Mutating a nanobody against a RelE/StbE family toxin

The target was an addiction module toxin of the RelE/StbE family, from Pseudomonadota: MKRLQWDDRALADLEDIATYLAADSPNAARRVVGDIRAVALLLETSPLFGRKTSKPLVRKLVLFRRPYILTYAVEGDEVRILSVIHQRRNRH

The starting binder was a nanobody: EVQLVESGGGVVQPGGSLRLSCVASRILSENQPMAWYRQTPGNQRDWLATIISEEVMFYADSVKGRFTVSRDNAKNTVYLQMNSLRPEDTALYYCRDERRGYWGQGTLVTVSS

Residues are numbered sequentially along each chain, without an antibody numbering scheme. All structures and outcomes here were computed, and none was measured.

The site lay along a target helix carrying Asp35, Ala38 and Val39, and extended to a loop and a strand. The binder's Asn31 in CDR1 and Ser53 in CDR2 hydrogen-bonded to Asp35, while its Phe58 rested among hydrophobic side chains. From the framework, Trp47 contacted target Phe49 and Asp61 formed a salt bridge with target Arg51. This design served as the first lead.

Round 1 combined Glu54Asp in the binder's CDR2 with Glu98Lys in CDR3. Glu54 had no steady contact, and Glu98 only grazed target Leu42 and Thr45. Predicted binding was impaired, and the pair was dropped. Asp54 brushed target Arg65 and Lys98 lay against Leu42. These contacts did not explain the loss, and neither mutation could be singled out.

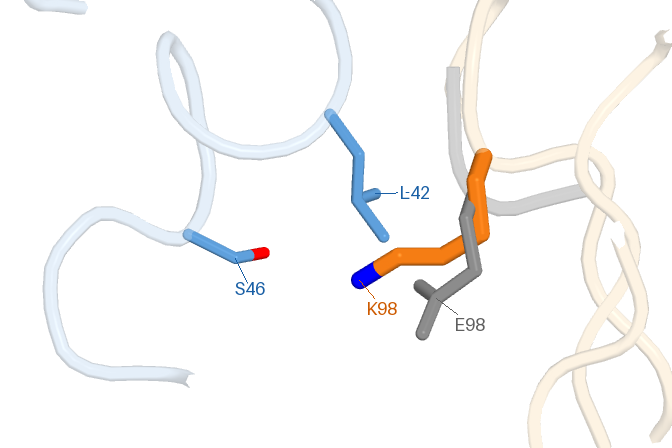
Glu98Lys beside target Leu42 and Ser46, with the old side chain in gray, the new one in orange and target residues in blue. Each close-up shows one of several predicted models, with close polar atoms joined by dashes; only those that persist from model to model count as bonds in the text.

Round 2 tried Val56Leu in CDR2, where valine had rested against target Asp35. The binder bearing it was predicted to stick better than the starting design, and it became the current lead. Leucine kept that contact and also reached target Val39, Leu63 and Phe64. Its extra carbon probably let it span the gap to this hydrophobic patch and shield more of it from water.

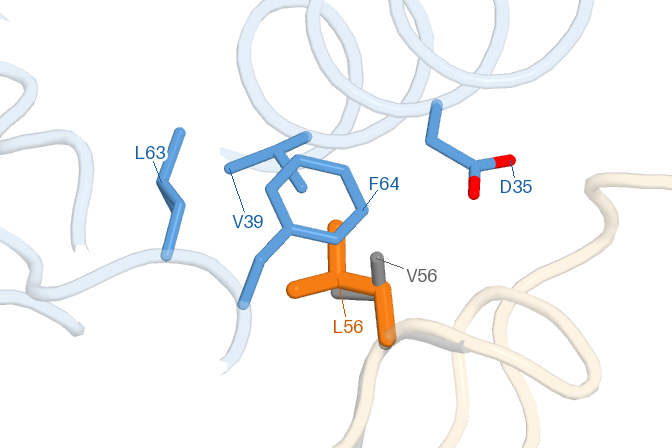
Val56Leu with target Asp35, Val39, Leu63 and Phe64.

Round 3 tested Glu98Ile alone, replacing the glutamate that skimmed target Leu42 and Thr45. On this prediction, binding would be much weaker, so Glu98 stayed. Isoleucine settled against Leu42, but binder Leu56 lost target Phe64. A hydrophobic contact gained in one place may have come with a poorer fit elsewhere.

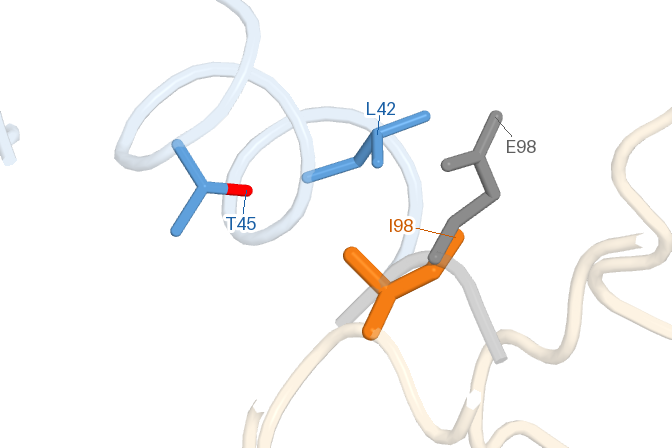
Glu98Ile with target Leu42 and Thr45.

Round 4 paired Glu30Phe in CDR1 with Ile52Pro in CDR2. Glu30 had lightly touched target Arg30 and Arg31, and Ile52 had lain against target Asp35 and Val39. There was reason to expect far weaker binding, and both were discarded. The complex could not be modelled reliably. Proline may have distorted CDR2, or the lost negative charge near the arginines may have mattered.

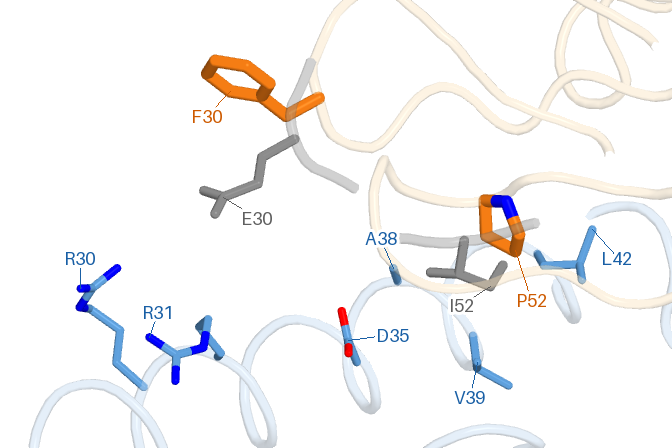
Ile52Pro and Glu30Phe with target Arg30, Arg31, Asp35 and Val39.

Round 5 made Pro33Gly in CDR1 and Glu98Leu in CDR3. Pro33 had no consistent contact, while Glu98 sat at the fringe of target Leu42 and Thr45. With these mutations the binder was expected to bind much worse, and the current lead stood. Gly33 likewise made no steady contact, and Leu98 met Leu42. Glycine may have loosened the loop, though lysine, isoleucine and leucine at 98 had now all reached Leu42 in designs that fared worse.

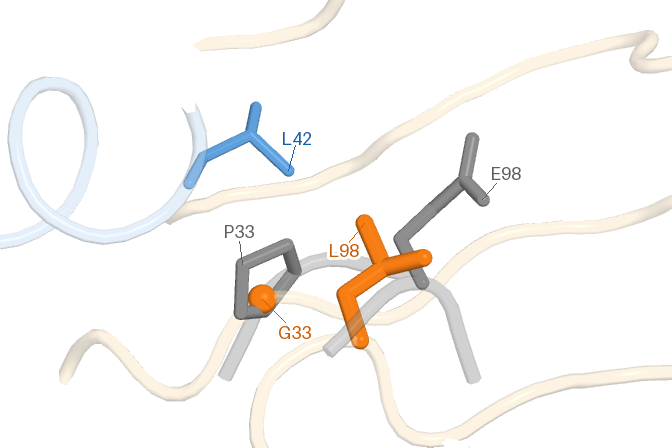
Glu98Leu and Pro33Gly with target Leu42.

Round 6 introduced Ile52Thr and Glu55Asn in CDR2. Ile52 had contacted target Asp35 and Val39, and Glu55 had formed a salt bridge with target Arg31 while lying near the like charge of Asp35. Affinity was predicted to fall sharply, and the pair was set aside. No dependable binding arrangement emerged. Threonine offered less hydrophobic surface and asparagine had no charge for the salt bridge, so either could have been responsible.

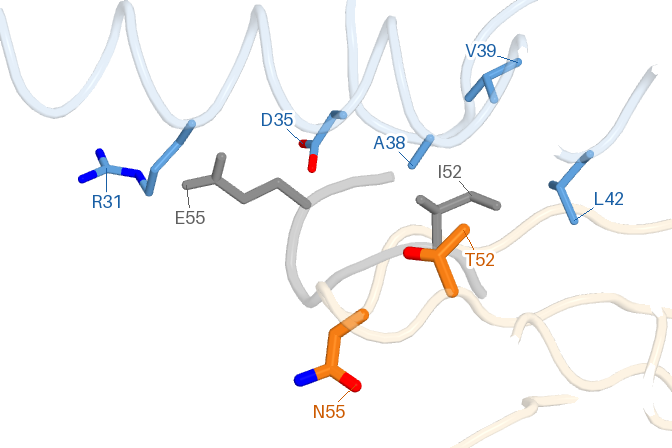
Ile52Thr and Glu55Asn with target Arg31, Asp35 and Val39.

Round 7 combined Asn31Trp in CDR1 with Glu55Asp in CDR2. Asn31 had hydrogen-bonded to target Asp35 and touched Ala38, and Glu55 had paired with target Arg31. Modelled binding was improved, and both entered the current lead. Tryptophan kept a hydrogen bond to Asp35 and covered Gly34, Asp35 and Ala38, while Asp55 retained the salt bridge and still lay near Asp35. Glycine and alanine leave room on a helix for a broad ring, which may have helped, but the mutations were not tested apart.

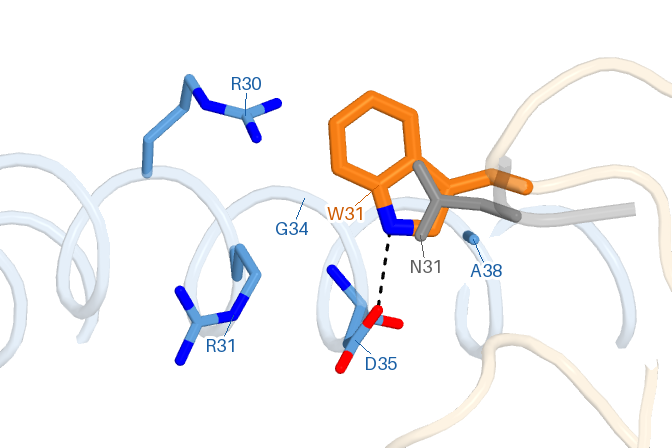
Asn31Trp with target Gly34, Asp35 and Ala38.

Round 8 tried Glu30Asp and Phe58Tyr. Binder Glu30 had grazed target Arg31, and Phe58 in CDR2 had nestled among target Val39, Phe49, Leu61 and Leu63. This variant was predicted to stick far less well than the current lead and was not kept. Its position on the target was uncertain. Tyrosine's hydroxyl may have been costly to bury in that nonpolar patch, although a contribution from Asp30 could not be excluded.

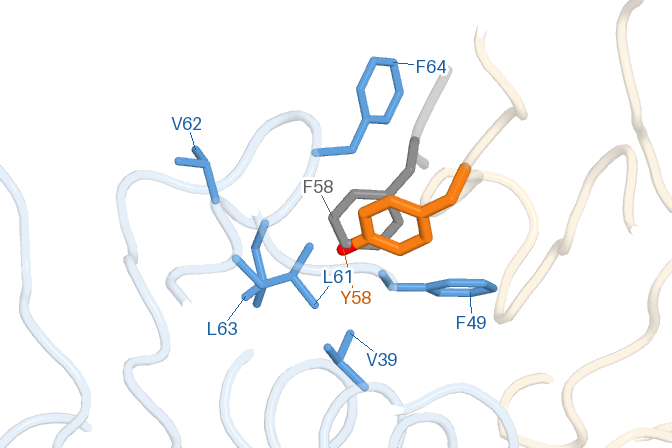
Phe58Tyr with target Val39, Phe49, Leu61 and Leu63.

Round 9 made Phe58Asp alone, replacing the ring that contacted target Val39, Phe49, Leu61 and Leu63. By the prediction, this would make binding much weaker, so Phe58 remained. The binder found no convincing placement. Aspartate probably left a gap where the ring had been and brought a charge to a surface with little to compensate it.

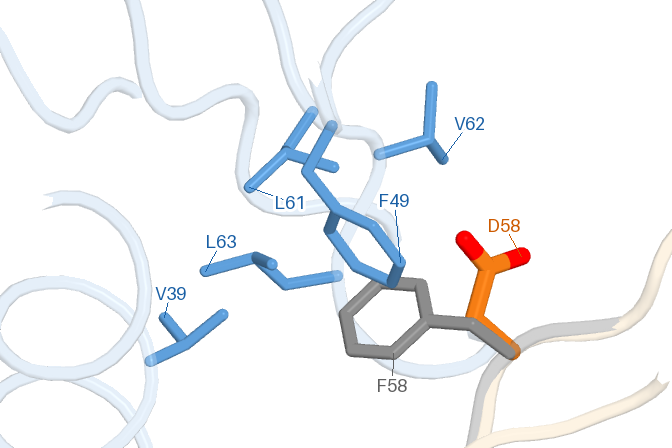
Phe58Asp, laid onto the earlier design's pose, with target Val39, Phe49, Leu61 and Leu63.

Round 10 tested Arg99Phe in CDR3. The arginine had hydrogen-bonded to the backbone of target Leu41 and formed a salt bridge with target Glu44. Much weaker binding was to be expected, and Arg99 was retained. The modelled complex was too uncertain to show new contacts. Phenylalanine has neither a charge nor a side-chain hydrogen-bond donor, which plausibly accounted for the loss.

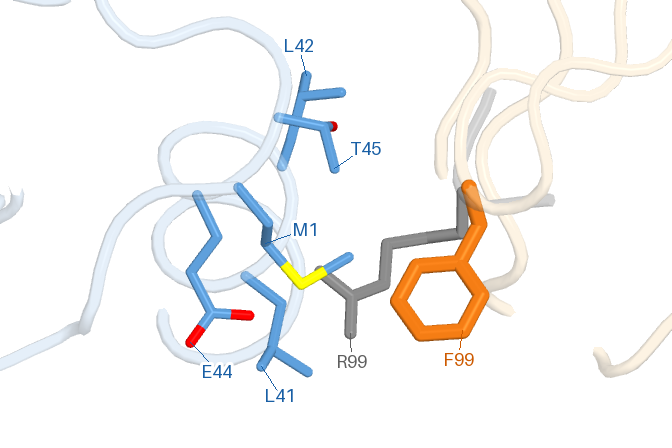
Arg99Phe with target Leu41, Leu42, Glu44 and Thr45.

Round 11 paired Trp31Arg in CDR1 with Gly101Leu in CDR3. Trp31 had covered target Gly34, Asp35 and Ala38 and hydrogen-bonded to Asp35, while Gly101 had no steady partner. The binder was predicted to bind better with these mutations, and it became the current lead. Binder Arg31 kept the packing, formed a salt bridge with Asp35 and hydrogen-bonded to the backbone of the target's own Arg31. Leu101 lay on target Thr45. Elsewhere, binder Thr50 met target Phe49, and binder Glu98 packed against Leu42 and gained a backbone hydrogen bond to Thr45. Charge pairing and a closer CDR3 fit could both have contributed.

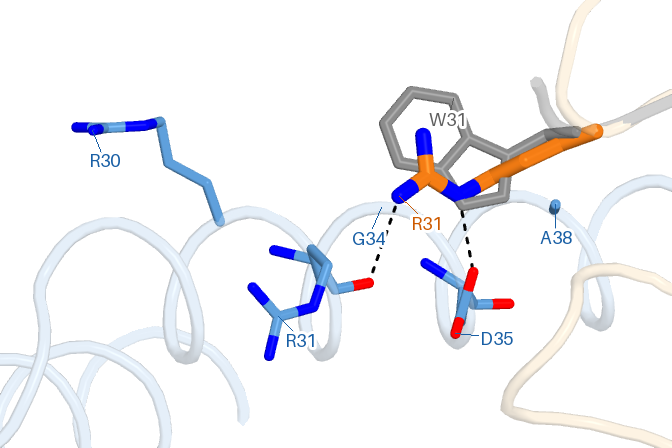
Trp31Arg with target Arg31, Gly34, Asp35 and Ala38.

Round 12 introduced Arg31Val and Leu101Asn, replacing the binder arginine that paired with target Asp35 and the leucine on target Thr45. Predicted affinity decreased steeply, and neither was adopted. Valine touched only target Ala38, and Asn101 had no lasting contact. The binder had let go of the helix in both places, so the blame could not be divided.

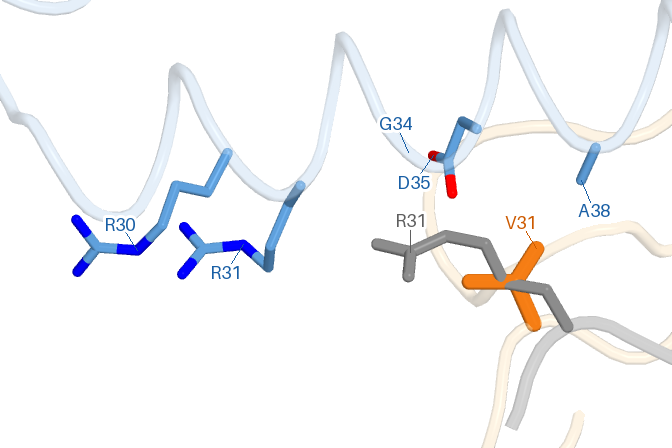
Arg31Val with target Gly34, Asp35 and Ala38.

Round 13 tried Arg31Ser and Leu101Val, again changing the binder's partners for target Asp35 and Thr45. Computed binding was severely impaired, and the current lead was unchanged. Serine hydrogen-bonded to Asp35 without the salt bridge or packing, and valine scarcely reached Thr45. Binder Ile52 gained a contact with Asp35, but this apparently did not make up for the shorter side chains.

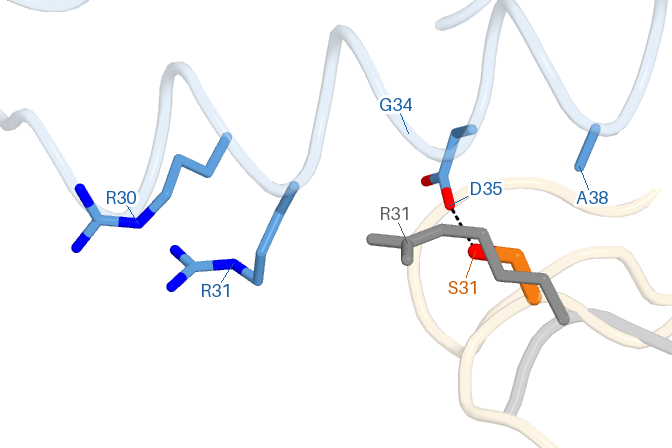
Arg31Ser with target Gly34, Asp35 and Ala38.

Round 14 combined Pro33Trp with Asp55Arg. In the current lead, Pro33 rested on target Leu42, and Asp55 paired with target Arg31 near Asp35. The variant was expected to stick far worse and was discarded. It could not be placed on the target with confidence. Tryptophan may have been too bulky, and the charge reversal could have turned attraction to target Arg31 into repulsion.

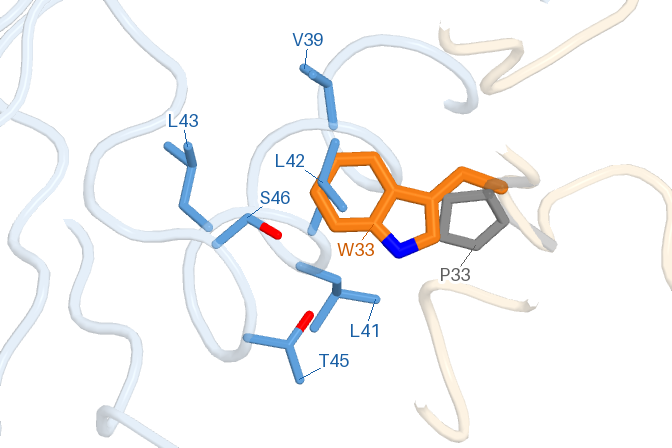
Pro33Trp, laid onto the earlier design's pose, with target Val39, Leu42 and Thr45.

Round 15 made Arg31His alone. The binder's arginine had lain across target Gly34, Asp35 and Ala38, with a salt bridge to Asp35 and a hydrogen bond to the backbone of target Arg31. On this prediction, binding would be far weaker, so arginine stayed. Histidine kept the packing and hydrogen-bonded to Asp35, but lost the salt bridge and the backbone bond. Being shorter and mostly neutral, it isolated the likely value of arginine's reach and charge.

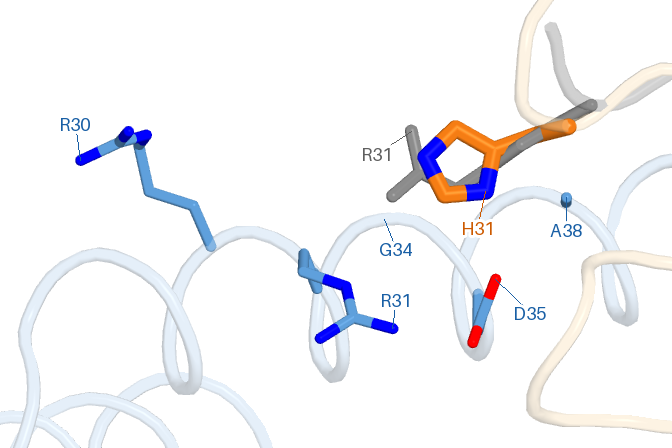
Arg31His with target Arg31, Gly34, Asp35 and Ala38.

Round 16 paired Arg31Tyr with Ser53Arg. Binder Arg31 had formed its salt bridge with target Asp35, and Ser53 had hydrogen-bonded to the same residue. There was reason to expect much weaker binding, and both were dropped. Tyrosine contacted Gly34 and Ala38 and hydrogen-bonded to Asp35. Arg53 took over the salt bridge but pressed against the like-charged target Arg31. Binder Asp55 lost its pairing with that arginine and its closeness to Asp35, Leu56 lost target Leu63, and Ile52 gained target Leu42. Moving the positive charge seemed to have unsettled CDR2, though tyrosine may have shared the blame.

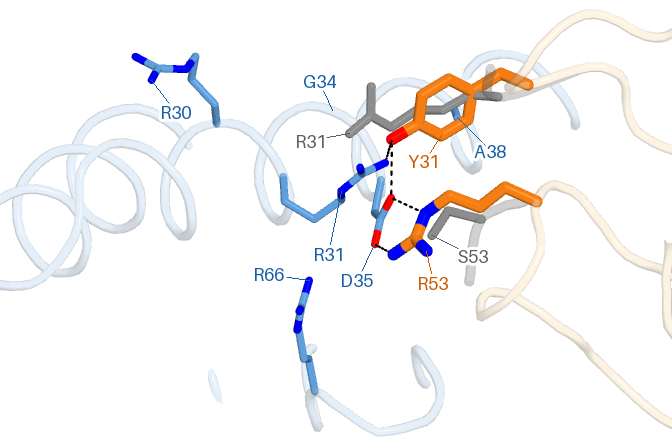
Arg31Tyr and Ser53Arg with target Arg31, Gly34, Asp35 and Ala38.

The best design overall came from round 11 and differed from the start by Asn31Arg, Glu55Asp, Val56Leu and Gly101Leu. It was predicted to bind far better than the starting nanobody, with a confidently modelled interface.

Its sequence was: EVQLVESGGGVVQPGGSLRLSCVASRILSERQPMAWYRQTPGNQRDWLATIISEDLMFYADSVKGRFTVSRDNAKNTVYLQMNSLRPEDTALYYCRDERRLYWGQGTLVTVSS

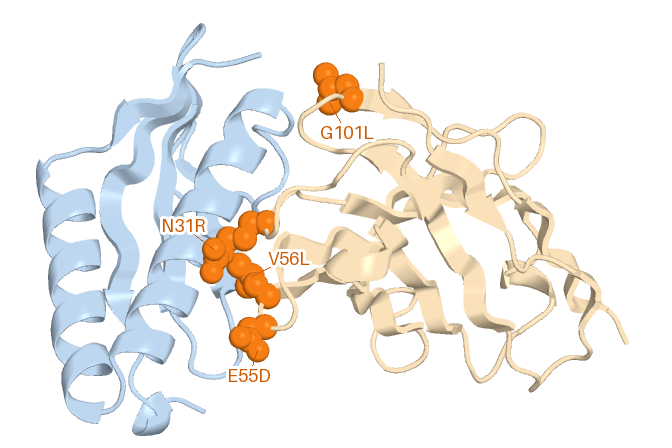
The final complex, with the target in pale blue, the binder in pale orange and side chains that differ from the start as orange spheres.

The predictions favored hydrophobic side chains on the target patch formed by Val39, Phe49, Leu61, Leu63 and Phe64, specifically phenylalanine at binder position 58 and leucine at 56. Along the helix, they favored arginine at binder 31 for target Asp35 and arginine at binder 99 for target Glu44. Weaker evidence, from paired mutations, supported an acid at 55 facing target Arg31, a small hydrogen-bonding residue at 53, and leucine at 101 reaching target Thr45.

The predictions argued against an acid at 58, uncharged replacements for either arginine, and trading Glu98 for a hydrophobic residue. Designs that altered Pro33 or Ile52, added a hydroxyl at 58, or put a positive charge at 53 or 55 also fared poorly, though always alongside another mutation. What they favored overall was nonpolar coverage of the patch, with each charge placed to reach its partner on the helix.